Engineer: The target is a PqqD family protein from Plebeiobacterium; the sequence may be one domain of it: MKVSNNISISKSGFVFDSKTGESYSLNGIAKEIMELLVEGRSEEEIIEYITTKYDVSPELFARHLDDYIQMLSHFNLTENE
The starting binder, an 83-residue minibinder: GKKPKLTFTPEDDDEDYEYFGDEILIRSFKFDVKNATKESAEKELKKVEKKIKNAKKKGDPAEEDDLIFYYKIIQKILKKLNQ

Predicted starting complex, target first:
């Protein structure tokens, strides 16, 4: 999975999709995860990064990360593996 | 060290939490890039200019920065249409 080439992302988490013309806002944690995805980090790497920075169960975060990635796919912000 | 906690439900009286739950991706604008014309791009720029002025009045620098970023995208589209 990787972020679509059509996506422009600001430092504050504003996202524009040049293919659809849709714009979205991401909050701080969602923005951090998106930046890691754009860098090509795996889900496992993202889980380690977030659980090192924040006090959260890795298992619980992994479930929410899966939901977030499914949401990005639903909005066509990601490409297939 | 002291790590901020990550929560998946809103908690209105706890400033030590960072939130990662529902409502983390909110749809903002839609501009028809495929069928864009000089007129539609210019109209969108004027609309965004008004929103930028309002964001400055409210003292909302995050909204202002997002709108400026979007404005620059529409400017690039307009420049390409004028070529």
């Amino acid at each position: 999975m990787k972020v679509s080439n059509n996506i422009s992302i600001s430092k504050s988490g504003f996202v524009f999709d040049s293919k659809t013309g849709e714009s979205y806002s991401l909050n701080g944690i969602a923005k951090e995860i998106m930046e890691l995805l754009v860098e090509g980090r795996s889900e496992e790497e993202i889980i380690e990064y977030i659980t090192t920075k924040y006090d959260v169960s890795p298992e619980l975060f992994a479930r929410h990360l899966d939901d977030y990635i499914q949401m990005l796919s639903h909005f066509n912000l990601t490409e297939n593996e | 060290g002291k790590k901020p906690k990550l929560t998946f439900t809103p908690e209105d009286d706890d400033e030590d939490y960072e939130y990662f739950g529902d409502e983390i991706l909110i749809r903002s604008f839609k501009f028809d890039v495929k069928n864009a014309t000089k007129e539609s791009a210019e109209k969108e720029l004027k609309k965004v200019e008004k929103k930028i002025k309002n964001a400055k009045k409210k003292g909302d620098p995050a909204e202002e920065d997002d709108l400026i970023f979007y404005y620059k995208i529409i400017q690039k589209i307009l420049k390409k249409l004028n070529q």
Every structure and every binding result discussed here comes out of a computation, and none has been measured. The first round makes three changes: R27I in a loop, F29Y in strand 4 and D66N in helix 2. What do the old residues touch, and what follows?

Analyst: Arg27 forms a salt bridge with the target's Glu22 and lies against its Tyr24. Phe29 covers Phe14 and Ser23 and pairs backbone to backbone with Ser23. Asp66 hydrogen-bonds to Ser12 and touches Phe14. The variant is predicted to bind about as tightly as the start, which stays the best design so far. Ile27 gives up the salt bridge but keeps Tyr24, while Tyr29 and Asn66 keep all their predecessors' contacts. That much continuity probably explains the small effect.

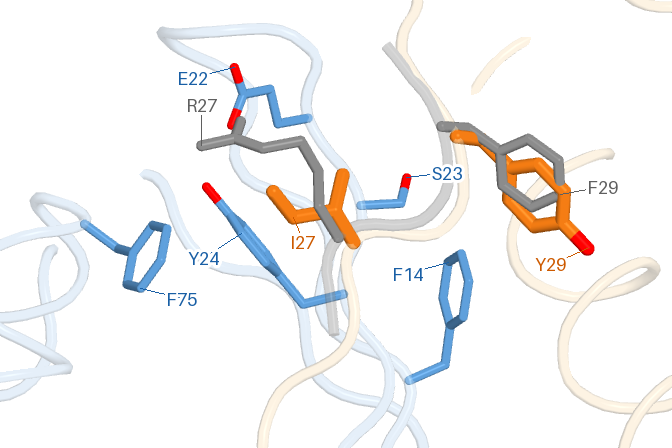
Close-up of F29Y and R27I near target residues Phe14, Glu22, Ser23, Tyr24 and Phe75, with the old side chains gray, the new ones orange and the target's residues blue. Each close-up shows one of several predicted models, with close polar atoms joined by dashes; only those that persist from model to model count as bonds in the text.

Engineer: Next, from the same design: F20L in a loop, I26V in strand 3, F31A in strand 4 and F69K in helix 2.

Analyst: Phe20 fills a pocket lined by the target's Ile29, Ala30, Ile33, Phe61, His64 and Tyr68. Ile26 and Phe31 make backbone pairs with Ser25 and Gly21. Phe69 lies over Ser8, Ile9, Ser10 and Phe14. This combination is predicted to bind far more weakly and is dropped. The model no longer finds a placement it trusts, so there are no new contacts to read. Losing two aromatic side chains from the interface may contribute, but the round can't say which change matters most.

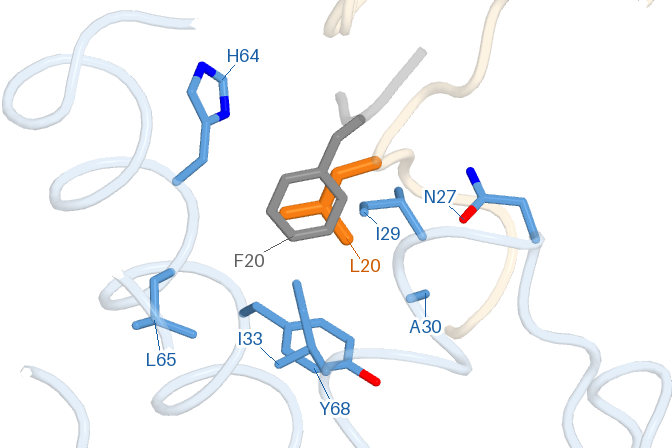
Close-up of F20L, with target residues including Ile29, Ala30, Ile33, His64 and Tyr68.

Engineer: Position 69 comes up again, with F69Q, alongside I26F. Same starting point?

Analyst: Yes, so the old contacts are those just described: Ile26 pairs with Ser25 through its backbone, and Phe69 covers Ser8, Ile9, Ser10 and Phe14. The outcome is level: predicted binding hardly moves, and the best design so far stands. Phe26 keeps the backbone pair. Gln69 holds on to Ser10 and Phe14 but loses Ser8 and Ile9. Nearby, Asp65 now hydrogen-bonds to Ser12 and Asp66 to Ser25, which may make up for the smaller contact at 69.

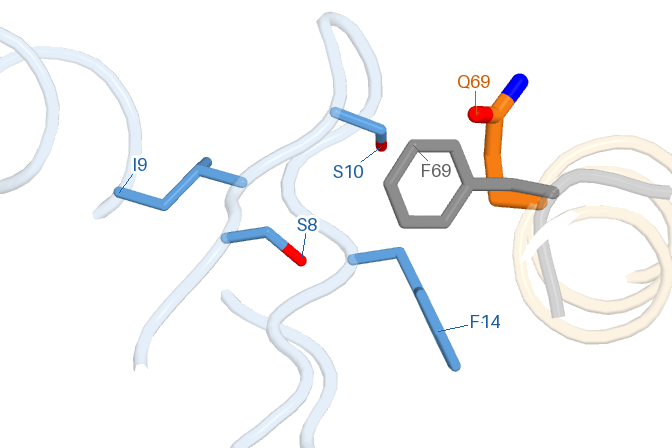
Close-up of F69Q beside target residues Ser8, Ile9, Ser10 and Phe14.

Engineer: Now F20Y and R27A, both in loops, with L25A in strand 3.

Analyst: Phe20 sits in its pocket between the target's helices. Leu25 touches Tyr24, Leu26, Met71, Phe75 and Leu77, and Arg27 has its salt bridge to Glu22. The trio is predicted to bind with much the same strength, so nothing is carried forward. Tyr20 still reaches Ile29, Ile33, Phe61 and His64, though not Ala30 or Tyr68. Ala25 and Ala27 gain backbone pairs with Ser25 and Ser23. The binder's Gly21 and Glu23 also form backbone bonds to Asn27, while Ile24 loses Asn27, Ala30 and Tyr68. Tyrosine's aromatic ring probably preserves much of the pocket contact.

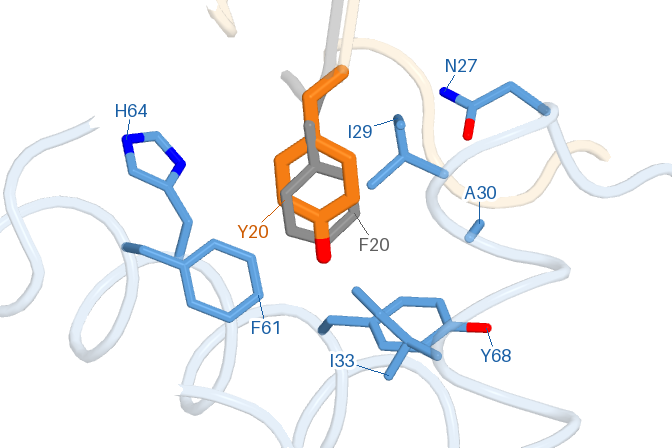
Close-up of F20Y among target residues Asn27, Ile29, Ala30, Ile33, Phe61, His64 and Tyr68.

Engineer: Four changes next: I24V in strand 3, F29T and F31L in strand 4, and V33P in the loop that follows.

Analyst: Ile24 rests on the target's Asn27, Ala30, Tyr68 and Met71. Phe29 covers Phe14 and Ser23, Phe31 pairs with Gly21 through its backbone, and Val33 touches Phe16. Predicted binding is far weaker, and the best design so far is unchanged. The model offers no dependable placement. Threonine is smaller than phenylalanine and has no ring to set against Phe14, which may be part of the story, but four changes at once hide the cause.

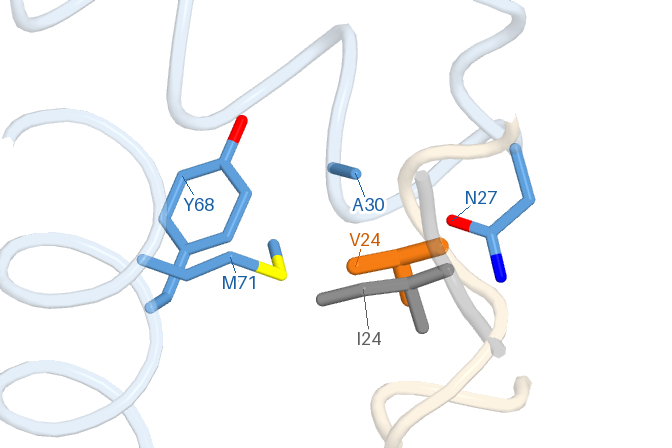
Close-up of I24V near target residues Asn27, Ala30, Tyr68 and Met71.

Engineer: Strand 3 again, with I24T, L25A and I26V, plus K30Y in strand 4.

Analyst: Ile24 and Leu25 make the greasy contacts already described, and Ile26 pairs with Ser25. Lys30 forms a salt bridge with the target's Glu22. The four together are predicted to bind about equally well, and the design is not adopted. Thr24 keeps only Asn27, now with a backbone pair, and Ala25 keeps only Met71. Val26 retains its pair. Tyr30 loses the salt bridge but lies against Gly21 and Glu22. Elsewhere, Leu6 reaches Tyr54 and Arg27 reaches Phe75, perhaps offsetting some of the loss.

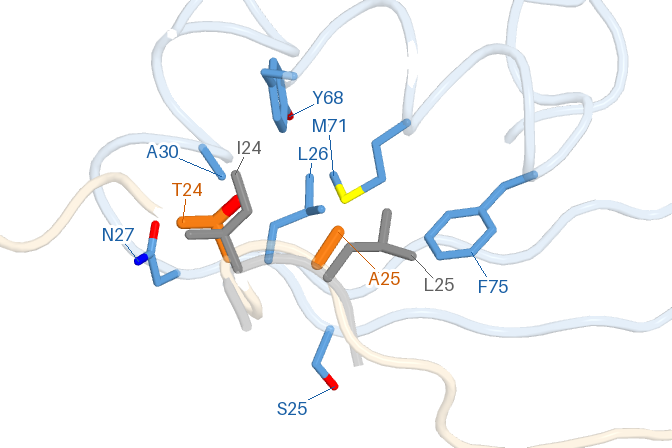
Close-up of I24T and L25A, with target residues including Ser25, Asn27, Ala30, Tyr68, Met71 and Phe75.

Engineer: What about F29P in strand 4 together with D66E in helix 2?

Analyst: Phe29 combines a ring over Phe14 with a backbone pair to Ser23, and Asp66 hydrogen-bonds to Ser12. The double change is predicted to bind more weakly, and it goes no further. No reliable placement emerges. Proline is poorly suited to backbone pairing in a strand, so it is a plausible source of trouble, though D66E was never tried without it.

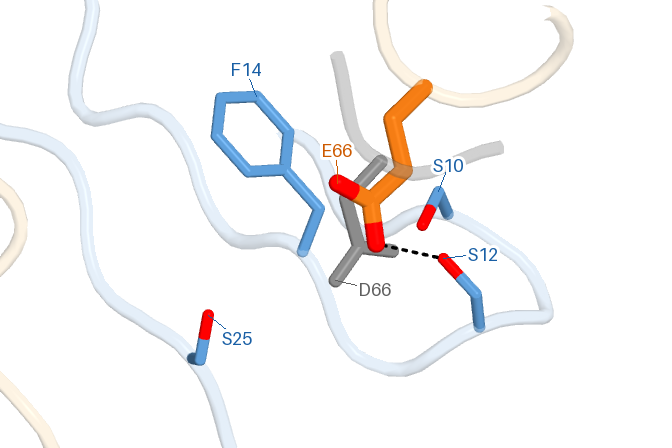
Close-up of D66E near target residues Ser10, Ser12, Phe14 and Ser25.

Engineer: Then a single change: F20E.

Analyst: Phe20 has the pocket of Ile29, Ala30, Ile33, Phe61, His64 and Tyr68. With glutamate there, the binder is predicted to bind more weakly, and the best design so far keeps its phenylalanine. The model can't place this variant with confidence. The likely reason is that a charged side chain is a poor match for a mostly greasy pocket. Since nothing else changed, the drop belongs to this position.

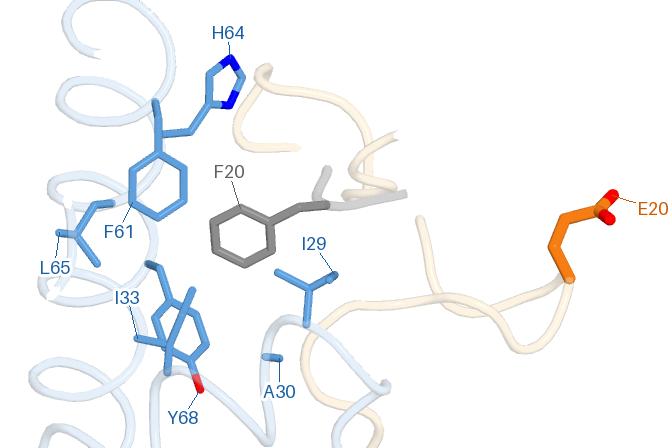
Close-up of F20E, the variant laid onto the earlier design's pose, with target residues including Ile29, Ala30, Ile33, Phe61, His64 and Tyr68.

Engineer: Another single change, E23G, in the loop leading into strand 3.

Analyst: Glu23 has no lasting contact with the target. Replacing it is predicted to make the design bind more tightly, and E23G is carried forward. Gly23 now pairs backbone to backbone with the target's Asn27. Next to it, Ile24 shifts its contacts, gaining Tyr24, Leu26 and Phe75 while losing Asn27 and Ala30; Phe20 loses Phe61. Glycine's small size and flexibility probably let the loop come closer.

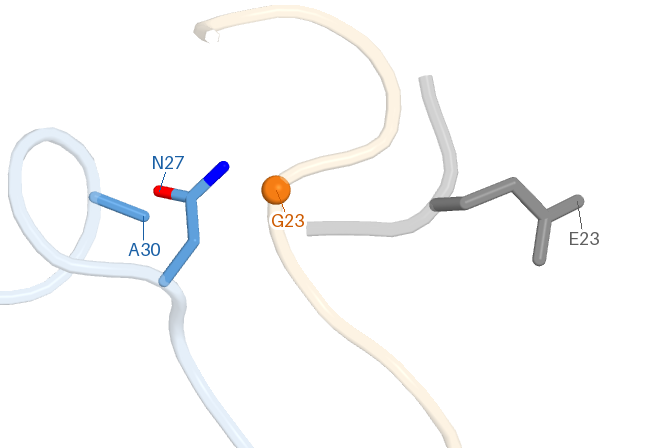
Close-up of E23G, the old binder laid onto the new pose, near target residues Asn27 and Ala30.

Engineer: With glycine at 23 in place, the next change is P4E, in the loop before strand 1.

Analyst: Pro4 rests on the target's Tyr54 and makes a backbone pair with Asp55. The glutamate version is predicted to bind far more weakly, and proline stays. The modelled complex loses its trusted placement. Glutamate brings a negative charge close to Asp55, also negative, so repulsion is a reasonable guess. This was the only change, so the large loss is its own.

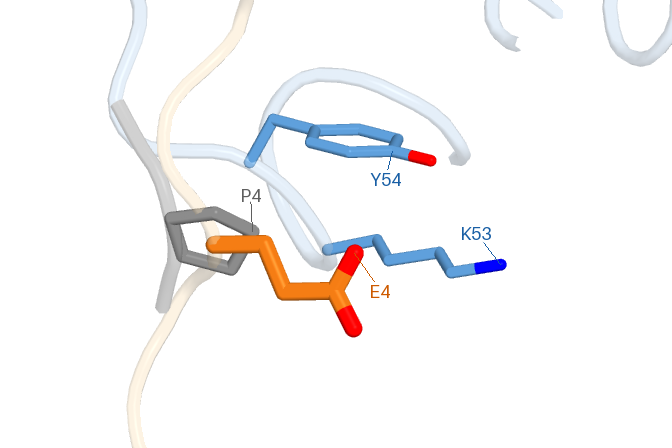
Close-up of P4E near target residues Lys53 and Tyr54.

Engineer: Three together: D22K and R27G in loops, and L25R in strand 3.

Analyst: Asp22 touches nothing steadily. In the current design Leu25 has only its backbone pair with Ser25, while Arg27 lies against Phe14, Ser23, Tyr24 and Ser25 and pairs with Ser23. The trio is predicted to bind more tightly, and all three changes are kept. Lys22 only grazes Tyr68 and Met71. Arg25 and Gly27 preserve the backbone pairs, though Gly27 gives up the side-chain contacts. Phe20 regains Phe61 and adds a backbone bond to Asn27, and Ser28 adds one to Ser23. Those backbone bonds may help, but credit can't be divided among the three.

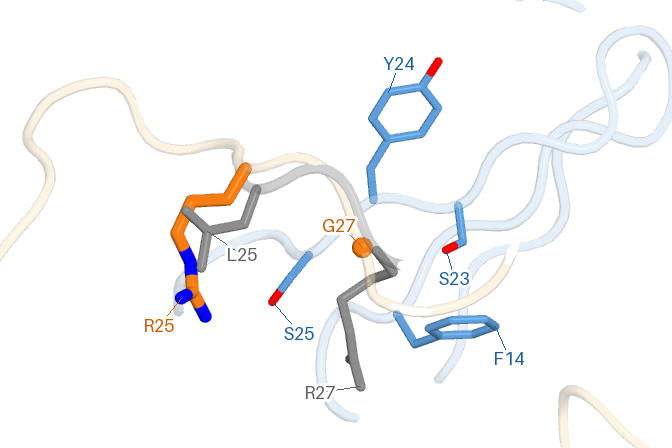
Close-up of R27G and L25R near target residues Phe14, Ser23, Tyr24 and Ser25.

Engineer: On top of those: D14G in a loop, E18V in strand 2, I26K in strand 3 and F29Y in strand 4.

Analyst: Asp14 is out of contact. Glu18 touches Ile29 and Tyr54, Ile26 touches Phe75, and Phe29 has Phe14 and its backbone bonds to Ser23. The result is predicted to bind more tightly again, so all four carry forward. Lys26 now forms a salt bridge with Glu22 and lies along Tyr24. Val18 and Tyr29 keep the old contacts, and Gly14 remains clear of the target. Leu6 gains a backbone pair with Asp55, while Ser28 loses its bond to Ser23. The new opposite-charge pairing at 26 is one likely contributor.

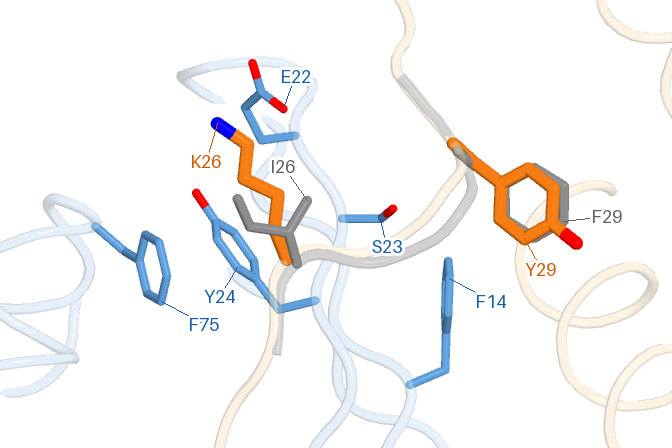
Close-up of F29Y and I26K near target residues Phe14, Glu22, Ser23, Tyr24 and Phe75.

Engineer: D12E next, alone, in a loop.

Analyst: Asp12 has no steady contact with the target. The swap leaves predicted binding essentially where it was, and aspartate stays. Glu12 makes no contact either. Both residues are acidic and both sit away from the interface, which fits the flat result.

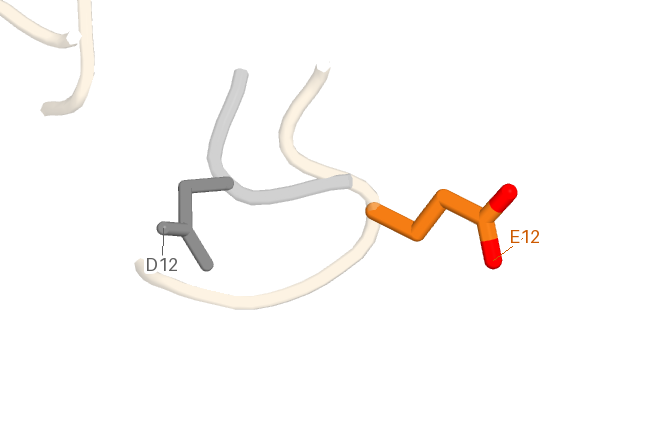
Close-up of D12E, the old binder laid onto the new pose, with no target residue close enough to be drawn.

Engineer: The same loop then takes two changes, D13K and D16N.

Analyst: Neither aspartate touches the target steadily. Even so, the pair is predicted to bind more tightly and becomes the best design so far. Lys13 and Asn16 also stay out of contact. The visible gains are elsewhere: Lys3 hydrogen-bonds to the backbone of Thr52, and Lys26 reaches Phe75. The target has more acidic than basic residues, so a less negative loop may suit it, but the contacts don't prove that.

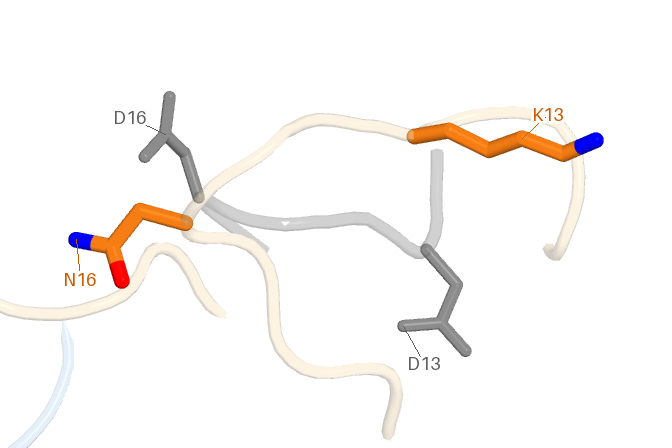
Close-up of D13K and D16N, with no target residue close enough to be drawn.

Engineer: From that design: L6I in strand 1, F20W in its loop, R25L in strand 3 and I73V in helix 2.

Analyst: Leu6 touches Ile29, Tyr54, Val56 and Phe61 and pairs with Asp55. Phe20 fills its pocket, Arg25 pairs with Ser25, and Ile73 rests on Phe16. The combination is predicted to bind far more weakly and is set aside. Ile6 loses Phe61 and the pair with Asp55; Trp20 loses Ala30 but keeps its backbone bond to Asn27. Leu25 and Val73 retain their contacts. The losses at 6 and 20 may matter, yet they look modest beside so large a drop.

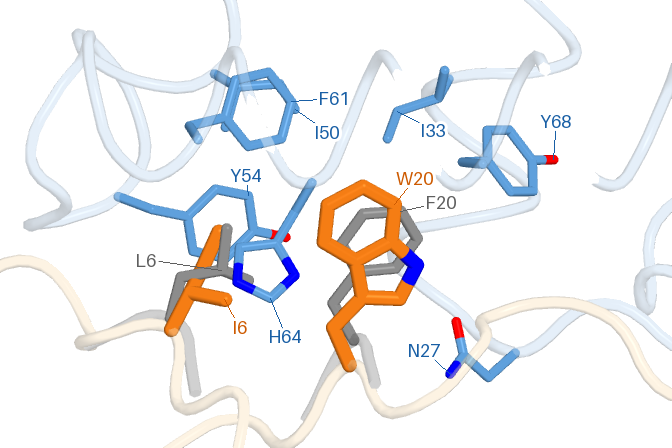
Close-up of F20W and L6I, with target residues including Asn27, Ile33, Tyr54, Phe61, His64 and Tyr68.

Engineer: What do K22D, G23P, R25L and G27K do together?

Analyst: Lys22 grazes Tyr68 and Met71, while Gly23, Arg25 and Gly27 pair through their backbones with Asn27, Ser25 and Ser23. This set is predicted to bind far more weakly, so the best design so far holds. Those three pairs survive. Pro23 even adds Tyr68 and Met71, Lys27 adds Tyr24, and Asp22 makes a backbone bond to Asn27. Against that, Phe20 loses its own bond to Asn27, Lys3 loses Thr52 and Lys26 loses Phe75. The contacts don't account for the size of the fall.

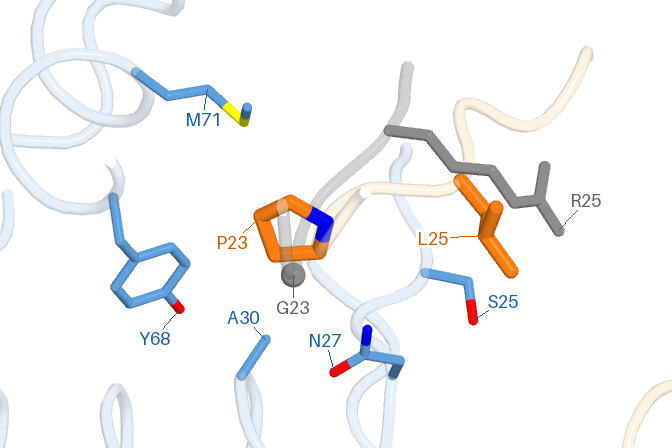
Close-up of G23P and R25L near target residues Ser25, Asn27, Ala30, Tyr68 and Met71.

Engineer: Now K5R in strand 1 with Y29F in strand 4.

Analyst: Lys5 makes only slight contact with Asp55. Tyr29 covers Phe14 and has backbone bonds to Ser23. Predicted binding comes out nearly identical, and the existing residues stay. Arg5 and Phe29 reproduce the old contacts, as might be expected when positive replaces positive and one aromatic ring replaces another.

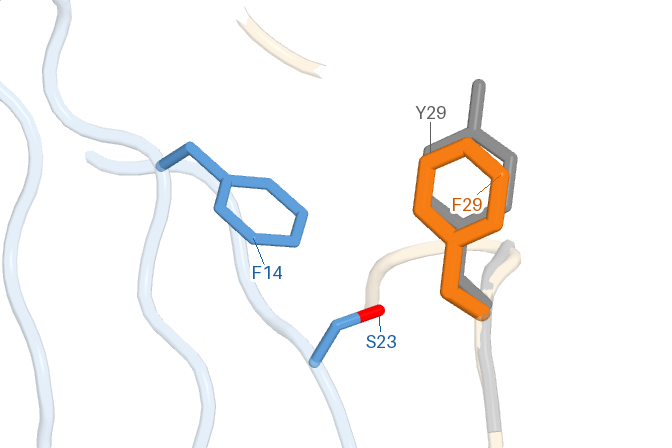
Close-up of Y29F near target residues Phe14 and Ser23.

Engineer: Back to the pocket with one change, F20N.

Analyst: Phe20 still touches Ile29, Ala30, Ile33, Phe61, His64 and Tyr68, and its backbone bonds to Asn27. The asparagine variant is predicted to bind more weakly and is not kept. Asn20 has no lasting contact with the target at all. Lys3 also loses Thr52 and Val18 loses Tyr54, while Lys5 gains Asp55. A small polar side chain probably can't replace the ring in this pocket.

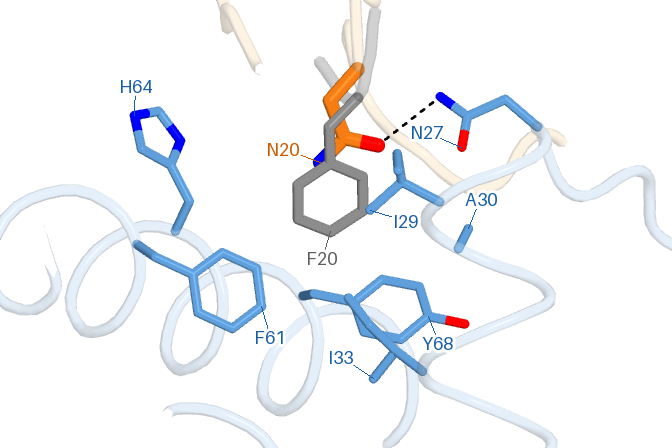
Close-up of F20N among target residues Asn27, Ile29, Ala30, Ile33, Phe61, His64 and Tyr68.

Engineer: And I24K in strand 3, F31Y in strand 4 and I73Y in helix 2?

Analyst: Ile24 lies among Tyr24, Leu26, Tyr68, Met71 and Phe75. Phe31 pairs with Gly21 through its backbone, and Ile73 rests on Phe16. Together the changes are predicted to bind far more weakly, and none is adopted. The model has no placement it trusts. Lysine's charge in a largely greasy patch is a likely problem, but the other two changes can't be cleared.

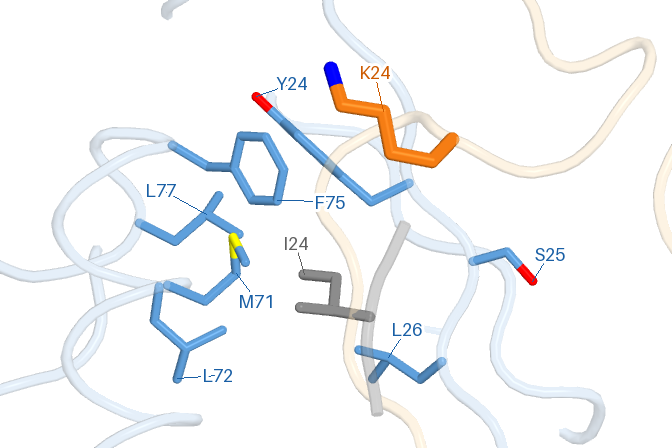
Close-up of I24K, the variant laid onto the earlier design's pose, with target residues including Tyr24, Ser25, Leu26, Met71 and Phe75.

Engineer: Which design finishes as the overall best?

Analyst: The one reached with D13K and D16N, which also carries E23G, D22K, L25R, R27G, D14G, E18V, I26K and F29Y. It is predicted to bind far more tightly than the start. Its sequence: GKKPKLTFTPEDKGENYVYFGKGIRKGSYKFDVKNATKESAEKELKKVEKKIKNAKKKGDPAEEDDLIFYYKIIQKILKKLNQ

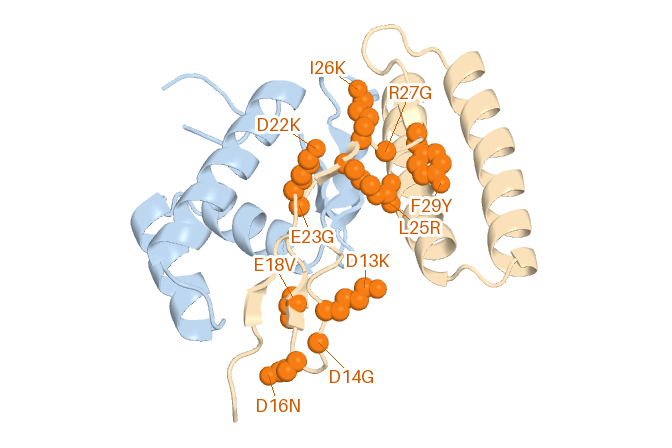
The whole final complex, with the target pale blue, the binder pale orange and the side chains that differ from the start shown as orange spheres.

Engineer: So what does this target want from a binder?

Analyst: The predictions favor a large aromatic at binder position 20, in the pocket between the target's helices. Glutamate and asparagine each weaken predicted binding there on their own; tyrosine is tolerated in a group, while leucine and tryptophan appear only in groups that fall sharply. They also favor proline at 4, beside Tyr54 and Asp55, and glycine over glutamate at 23, where the backbone meets Asn27.

Other lessons are less certain because changes came together. Position 29 accepts phenylalanine or tyrosine over Phe14, while threonine and proline appear only in weaker groups. A greasy residue at 24 suits Tyr68 and Met71, although threonine is tolerated in one group. Lysine at 26 can pair with Glu22. In helix 2, aspartate or asparagine at 66 can reach Ser12, and 69 accepts phenylalanine or glutamine near Phe14.

As for what to avoid, the predictions speak against acidic residues at 4 and 20. Several gains also come in rounds that remove negative charge from the binder, even away from the interface, so a less acidic binder seems a sensible lean rather than a rule.